The surface this nanobody covers is mostly helical, with a short stretch of loop at one edge. It belongs to a bacterial D-fructose-6-phosphate amidotransferase, possibly a single domain of it, and mixes charged side chains with nonpolar ones. Structures and outcomes here are all computed, so every statement about binding is a prediction drawn from a modelled interface.

Target sequence: MAVYSISSINVKDWDKYREYMELVPAIIEQYGGRYLVRGGEIIADNTNWGLNRIVILEFPTIEQMDAFRNSSEYAPVASIRHEAADTVGFTVSNNE

Starting nanobody: EVQLVESGGGLVQAGGSLRLSCVASGITIKNRFMAWYRQPPGNERDWVATISRKSTYYADSVKGRFTVSRDNAKNTLYLQMNSLEPEDTATYYCWDFKNRIWGQGTLVTVSS

Predicted structure:
Amino acid sequence: MAVYSISSINVKDWDKYREYMELVPAIIEQYGGRYLVRGGEIIADNTNWGLNRIVILEFPTIEQMDAFRNSSEYAPVASIRHEAADTVGFTVSNNE
Amino acid sequence: EVQLVESGGGLVQAGGSLRLSCVASGITIKNRFMAWYRQPPGNERDWVATISRKSTYYADSVKGRFTVSRDNAKNTLYLQMNSLEPEDTATYYCWDFKNRIWGQGTLVTVSS
Repeated sequence: MAVYSISSINVKDWDKYREYMELVPAIIEQYGGRYLVRGGEIIADNTNWGLNRIVILEFPTIEQMDAFRNSSEYAPVASIRHEAADTVGFTVSNNE
Repeated sequence: EVQLVESGGGLVQAGGSLRLSCVASGITIKNRFMAWYRQPPGNERDWVATISRKSTYYADSVKGRFTVSRDNAKNTLYLQMNSLEPEDTATYYCWDFKNRIWGQGTLVTVSS
């Protein structure tokens, strides 16, 4: 059952964040993930959440998403993102 | 052919220091994203430190004790390890993010 990681990313240091953006796609792909949305324009916003850069990742299973998140390959790249940005988000499945 | 060769490992007492080297060939390490990982006996490889174009990043377990650096003229990546603890015992590997390759590793044993 596919799962989706939905994030709003408040980038504080764009020089570091661009380095993160360079490195992370290959690791996402290694664990079966793909981008559905990667910082696209927010066309409509009826929230009061203060949305920023939106990223939506799809993984074929929660196990693969967890493997990605906990991987030794992602750990150094995650450190770059943590220094460059504040992220809030959630994970959902594709079916009820 | 890209090749990474780690050296400088050995036996050291707790509290001691070692400096590891990773000599690269087939690539130029200047401005390159590279990392150190370690594999404790019987365990998975863990990330240790990363050097990006102008910044360094460290796992919490080594922050303040380890320093990653490079010498562009020698095409060599370094890991300075201070205040070593028995838990630092592992085979240490350097990693090139672009080619996604490892060296063969160098063993560090920290005795109590």

Residues are numbered sequentially along each chain, without an antibody scheme. At the start, binder Phe33 in CDR1 lies against target Glu19 and Leu23. In CDR2, Ser52 and Arg53 make polar contacts with target glutamates, while Tyr57 covers target Ser79, Ile80 and Glu83. Framework Tyr37 and Trp47 sit around target Pro76. In CDR3, Phe97 meets target Leu23 and Pro76, and Arg100 reaches target Gln30. This design is the current lead until another outranks it.

Trial 1, S52G in CDR2, ranks lower than the start. The binder's serine hydrogen bonds to target Glu19, whereas glycine only grazes it. Losing the hydroxyl probably accounts for the cost in this setting.

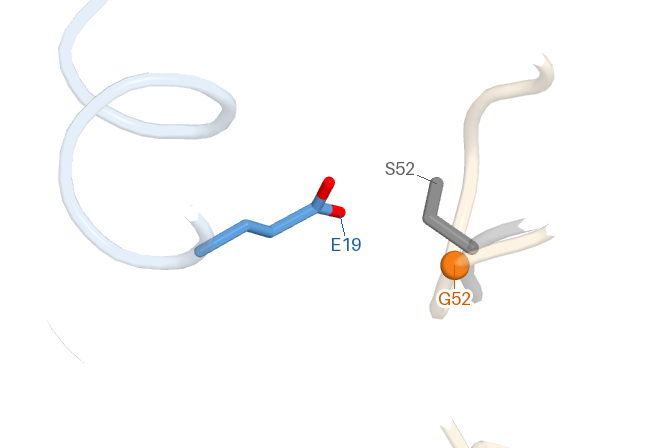
S52G beside target Glu19, with the old side chain gray, the new one orange and target residues blue. The close-ups each come from a single predicted structure, whose polar contacts are dashed; some don't hold up in repeat predictions, and the text doesn't count them.

Trial 2, T50V in CDR2, is far more likely to bind, by the model. Threonine hardly reaches target Pro76, but valine settles against it. Exchanging a hydroxyl for a methyl plausibly suits the nonpolar proline ring, and the gain comes even though binder Arg53 loses its salt bridge to target Glu19. The Val50 design becomes the current lead.

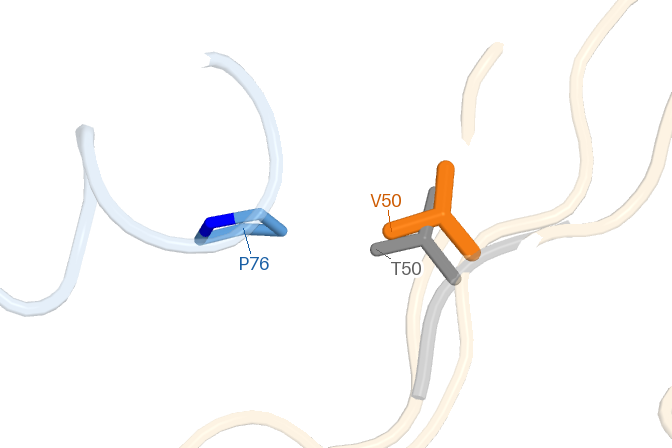
T50V with target Pro76.

Trial 3, Y57L, is predicted to be strongly deleterious. In the current lead, the binder's tyrosine spans target Lys16, Ile80 and Glu83, while leucine retains only Ile80. A broad ring appears to cover ground that a shorter, branched side chain cannot.

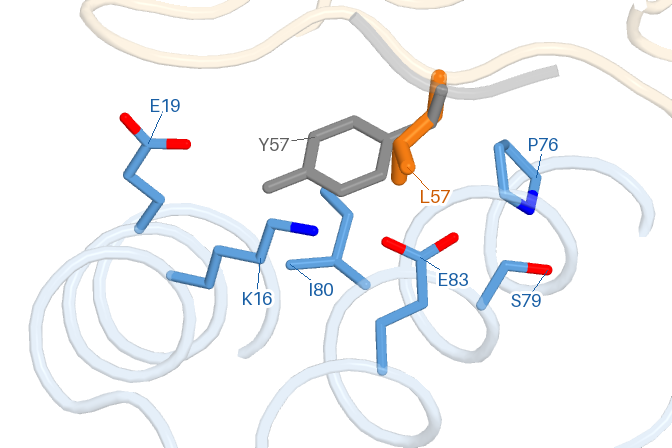
Y57L with target Lys16, Glu19, Pro76, Ser79, Ile80 and Glu83.

Trial 4, F33I+R100K, is predicted to be neutral. Isoleucine keeps target Glu19 and Leu23 but gives up Glu22, and lysine trades the hydrogen bond to target Gln30 for faint contact with Ala26 and Gln30. The thinner contacts do not explain the unchanged standing, and the current lead stays.

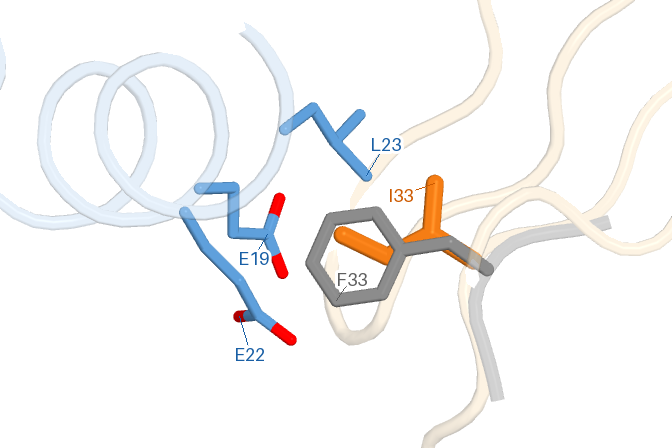
F33I with target Glu19, Glu22 and Leu23.

Trial 5, F33L+R53K, ranks far lower. Leucine keeps target Leu23 and finds Ile80, but leaves Glu19 and Glu22. Lysine loses both of arginine's polar links, a backbone hydrogen bond with target Glu19 and a salt bridge to Glu22. Both replacements withdraw from the same glutamates, so their shares of the loss cannot be separated.

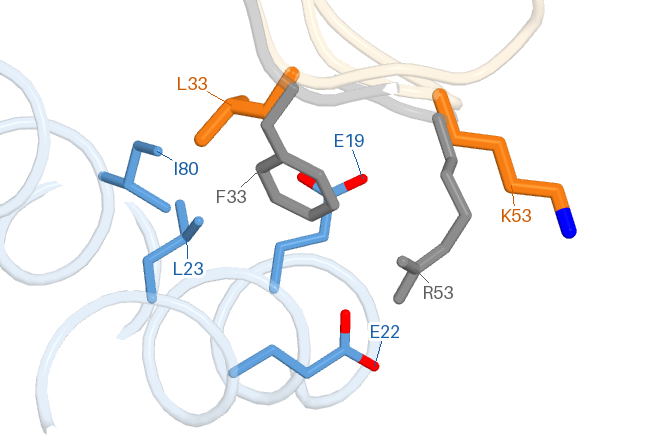
F33L+R53K with target Glu19, Glu22, Leu23 and Ile80.

Trial 6, R53K+F97H, is inferior by the score. Lysine keeps the backbone hydrogen bond this time but again misses target Glu22, suggesting that positive charge alone is not enough. Histidine hydrogen bonds to the backbone of target Leu23 and contacts Ile27 in place of Val77. Binder Phe33 also shifts from target Glu19 to Val77.

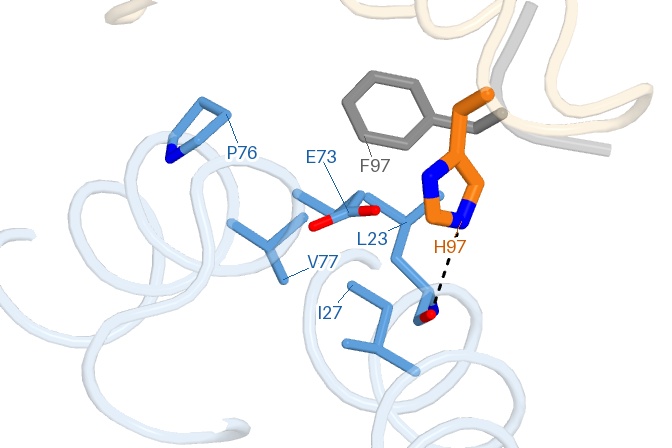
F97H with target Leu23, Ile27, Glu73, Pro76 and Val77.

Trial 7, S52I+K54S, is less likely to bind, by the model. Isoleucine exchanges the hydrogen bond to target Glu19 for nonpolar contact with Glu19, Leu23 and Ile80, and Ser54 loses the lysine's weak hold on the target. Binder Ser55 and Tyr57 now hydrogen bond to Glu19, while Phe33 leaves it. The added bulk may disturb its neighbours, but the contacts give no clear cause.

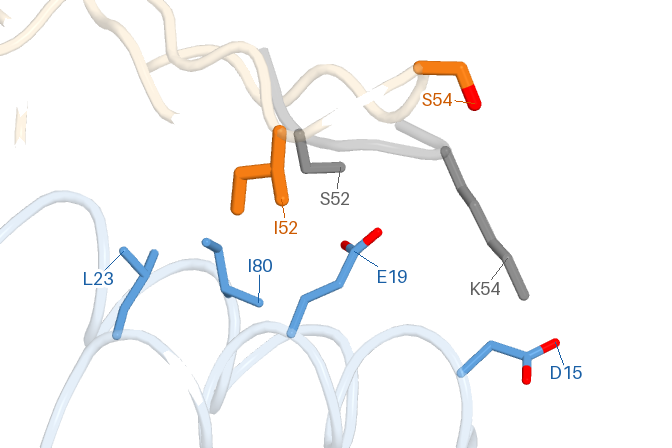
S52I+K54S with target Asp15, Glu19, Leu23 and Ile80.

Trial 8, F97N+R100K in CDR3, is far inferior by the score. Phenylalanine rests against target Leu23 and Val77, whereas asparagine merely brushes Leu23. Lysine again forfeits the bond to target Gln30. Since R100K was tolerated alongside F33I, the small polar residue on a nonpolar patch is the likelier cause, though it is not isolated.

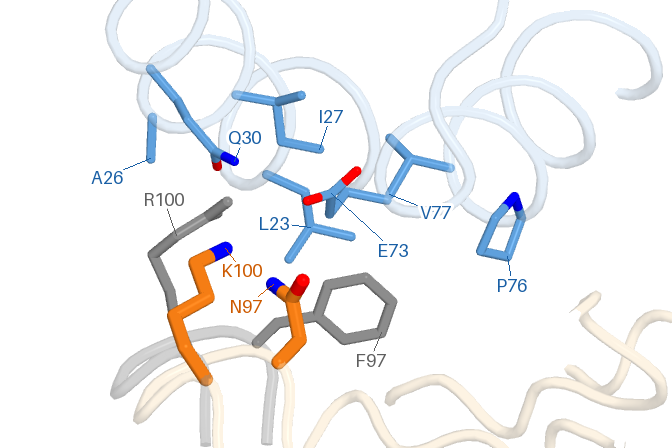
F97N+R100K with target Leu23, Ala26, Ile27, Gln30, Glu73, Pro76 and Val77.

Trial 9, R53Y+W95Y, ranks lower. Tyr53 cannot form the salt bridge to target Glu22 and only skims Glu19. At binder position 95 in CDR3, either ring makes marginal contact with target Glu73. The contacts therefore point toward position 53, and a new hydrogen bond from binder Tyr57 to Glu19 does not make up the difference.

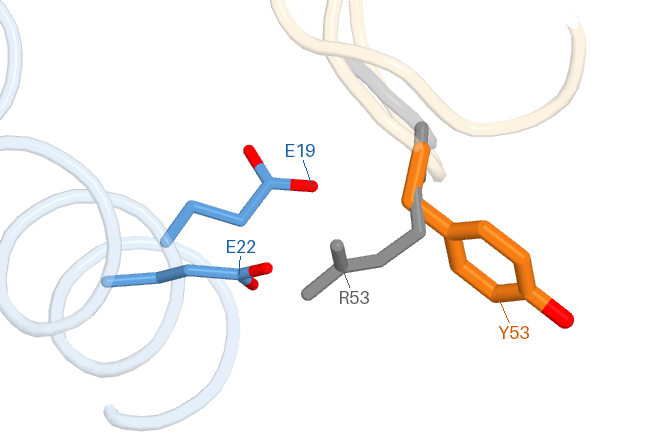
R53Y with target Glu19 and Glu22.

Trial 10, F33Y+Y57I, is much less likely to bind, by the model. Tyr33 preserves the phenylalanine's contacts and adds a hydrogen bond to target Glu22. Ile57 holds only target Ile80, dropping Lys16 and Glu83. This repeats the pattern of Y57L, so the missing ring at 57 probably dominates.

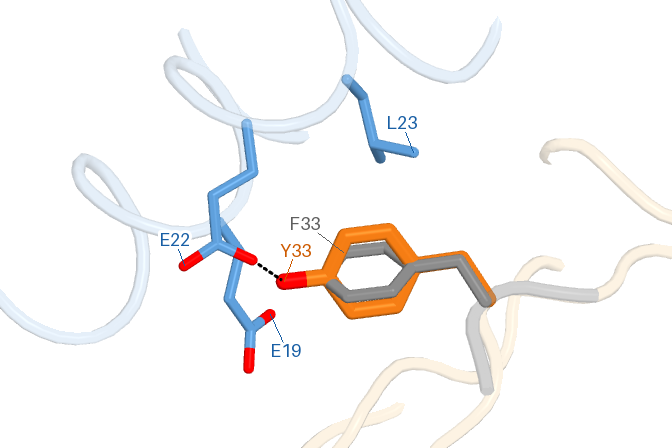
F33Y with target Glu19, Glu22 and Leu23.

Trial 11, F97L+R100N, is predicted to be strongly deleterious. Leucine keeps target Leu23 but moves from Val77 to Ile27, and asparagine fails to hydrogen bond with Gln30. Elsewhere, binder Phe33 loses target Glu19 and binder Tyr57 loses Lys16. Shortening both CDR3 side chains seems to unsettle the wider interface.

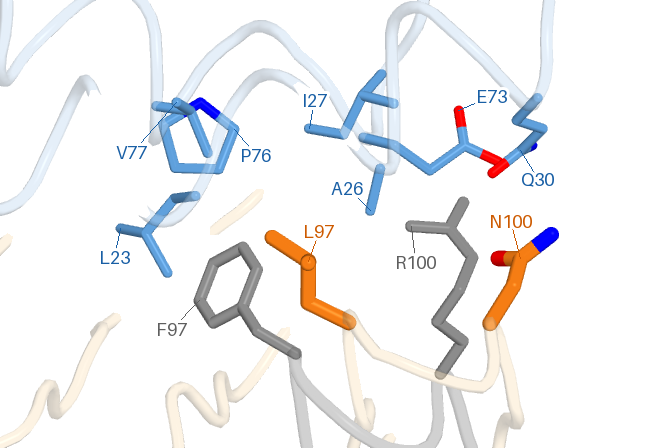
F97L+R100N with target Leu23, Ala26, Ile27, Gln30, Glu73, Pro76 and Val77.

Trial 12, R100G, is inferior by the score. The hydrogen bond to target Gln30 disappears, and glycine makes no lasting contact. This single replacement suggests that a long side chain is useful here, although the lysine in trial 4 shows that this particular bond can be spared.

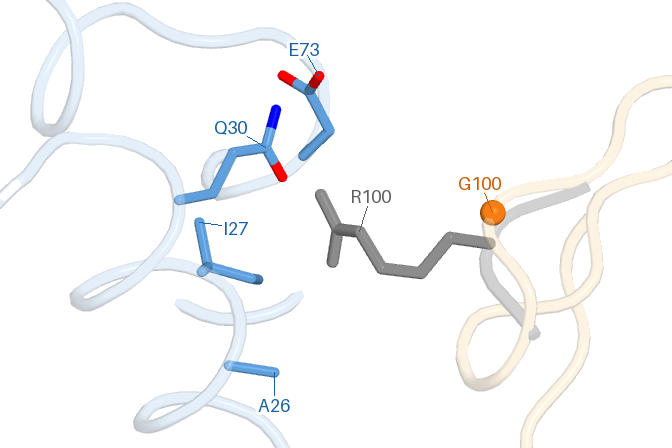
R100G with target Ala26, Ile27, Gln30 and Glu73.

Trial 13, F33Y+S52G, ranks higher. Tyr33 again adds its hydrogen bond to target Glu22 while keeping the ring contacts. Gly52 gives up the bond to target Glu19, but binder Tyr57 forms one, releasing Glu83. S52G alone was unfavourable in the starting design, so the new hydroxyl may supply the gain, or glycine may fit better among its changed neighbours. Both replacements enter the current lead.

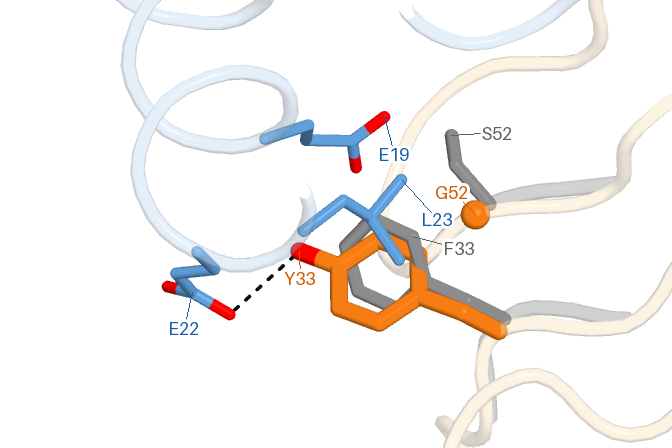
F33Y+S52G with target Glu19, Glu22 and Leu23.

Trial 14, R53L+Y57I, ranks far lower. Leucine makes only glancing contact with target Glu19 and Glu22, without arginine's polar links. Isoleucine sits against target Ser79 and Ile80, abandoning Lys16 and the hydrogen bond to Glu19. Binder Ser55 picks up a bond to Glu19, apparently too little to offset these losses.

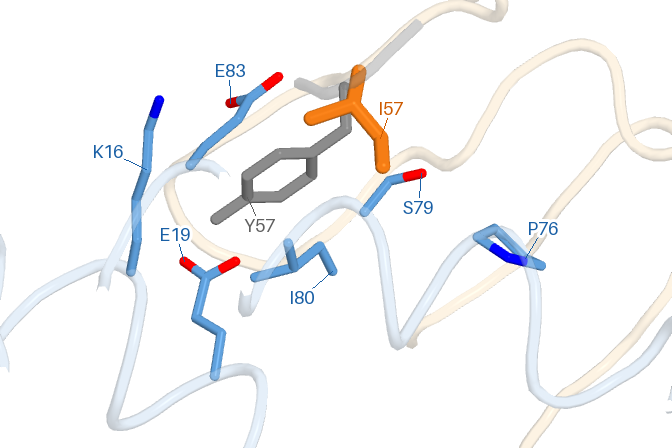
Y57I with target Lys16, Glu19, Pro76, Ser79, Ile80 and Glu83.

Trial 15, S55N+Y57W in CDR2, is predicted to be beneficial. Asparagine lies against target Lys16, which serine scarcely reached. Tryptophan keeps Lys16 and Ile80, and meets Glu19 with its ring instead of a hydrogen bond. Binder Phe97 gains target Ile27, while Arg100 loses its bond to Gln30. Fuller coverage around Lys16 is a plausible explanation, though neither replacement is tested alone. The current lead takes both.

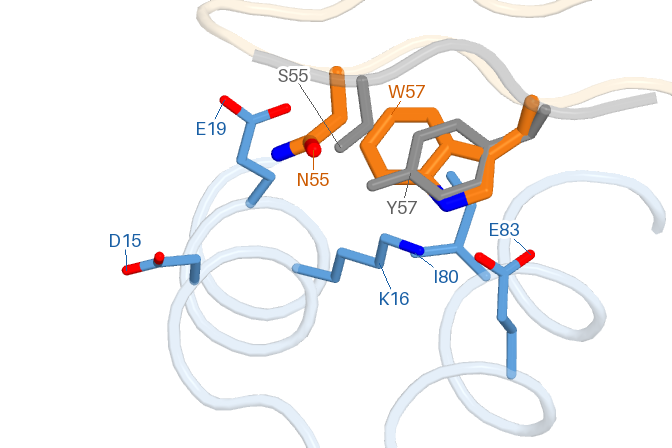
S55N+Y57W with target Asp15, Lys16, Glu19, Ile80 and Glu83.

Trial 16, R53Y, is less likely to bind, by the model. The backbone hydrogen bond with target Glu19 survives, but the salt bridge to Glu22 does not. With no other replacement involved, this is the clearest evidence that the ion pair matters.

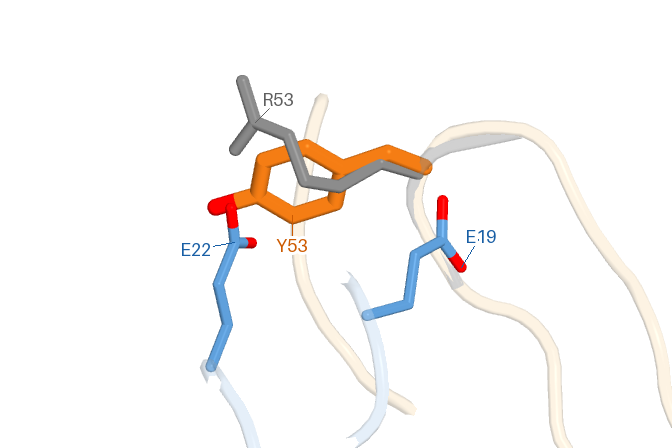
R53Y with target Glu19 and Glu22.

The best design is the one from trial 15, carrying F33Y+T50V+S52G+S55N+Y57W. It ranks far higher than the start, and its interface is predicted with confidence.

Final nanobody: EVQLVESGGGLVQAGGSLRLSCVASGITIKNRYMAWYRQPPGNERDWVAVIGRKNTWYADSVKGRFTVSRDNAKNTLYLQMNSLEPEDTATYYCWDFKNRIWGQGTLVTVSS

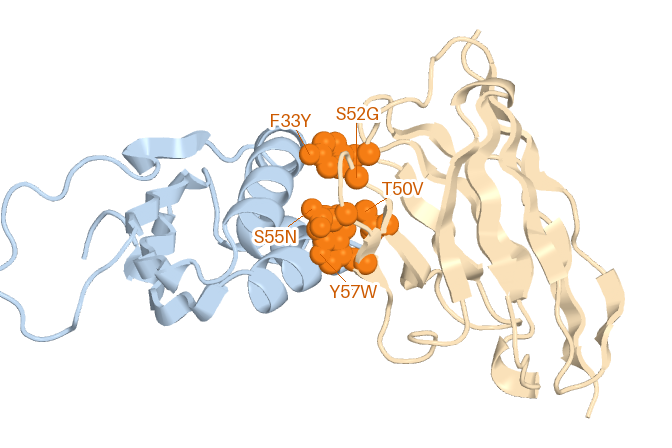
The final complex, with the target pale blue, the binder pale orange and side chains that differ from the start as orange spheres.

For this target, the predictions favour nonpolar cover over the centre of the site and well-placed polar partners for its glutamates. Target Pro76 suits valine at binder position 50, flanked by framework Tyr37 and Trp47, which were never varied. Position 57 calls for a large aromatic ring spanning target Lys16 and Ile80, with tryptophan beside Asn55 the best combination tried. Phenylalanine at 97 suits target Leu23, Ile27 and Val77.

On the acidic side, the model favours Arg53 paired with target Glu22, and Tyr33, accompanied by Gly52, covering Leu23 while hydrogen bonding to that same glutamate. Position 100 appears to prefer a long basic side chain, and in the final design its arginine contacts target Gln30 and forms a salt bridge with Glu73. The predictions argue against leucine or isoleucine at 57, any loss of Arg53 and glycine at 100. Smaller residues at 97 and bulk at 52 also look unfavourable, though these were seen only in paired replacements.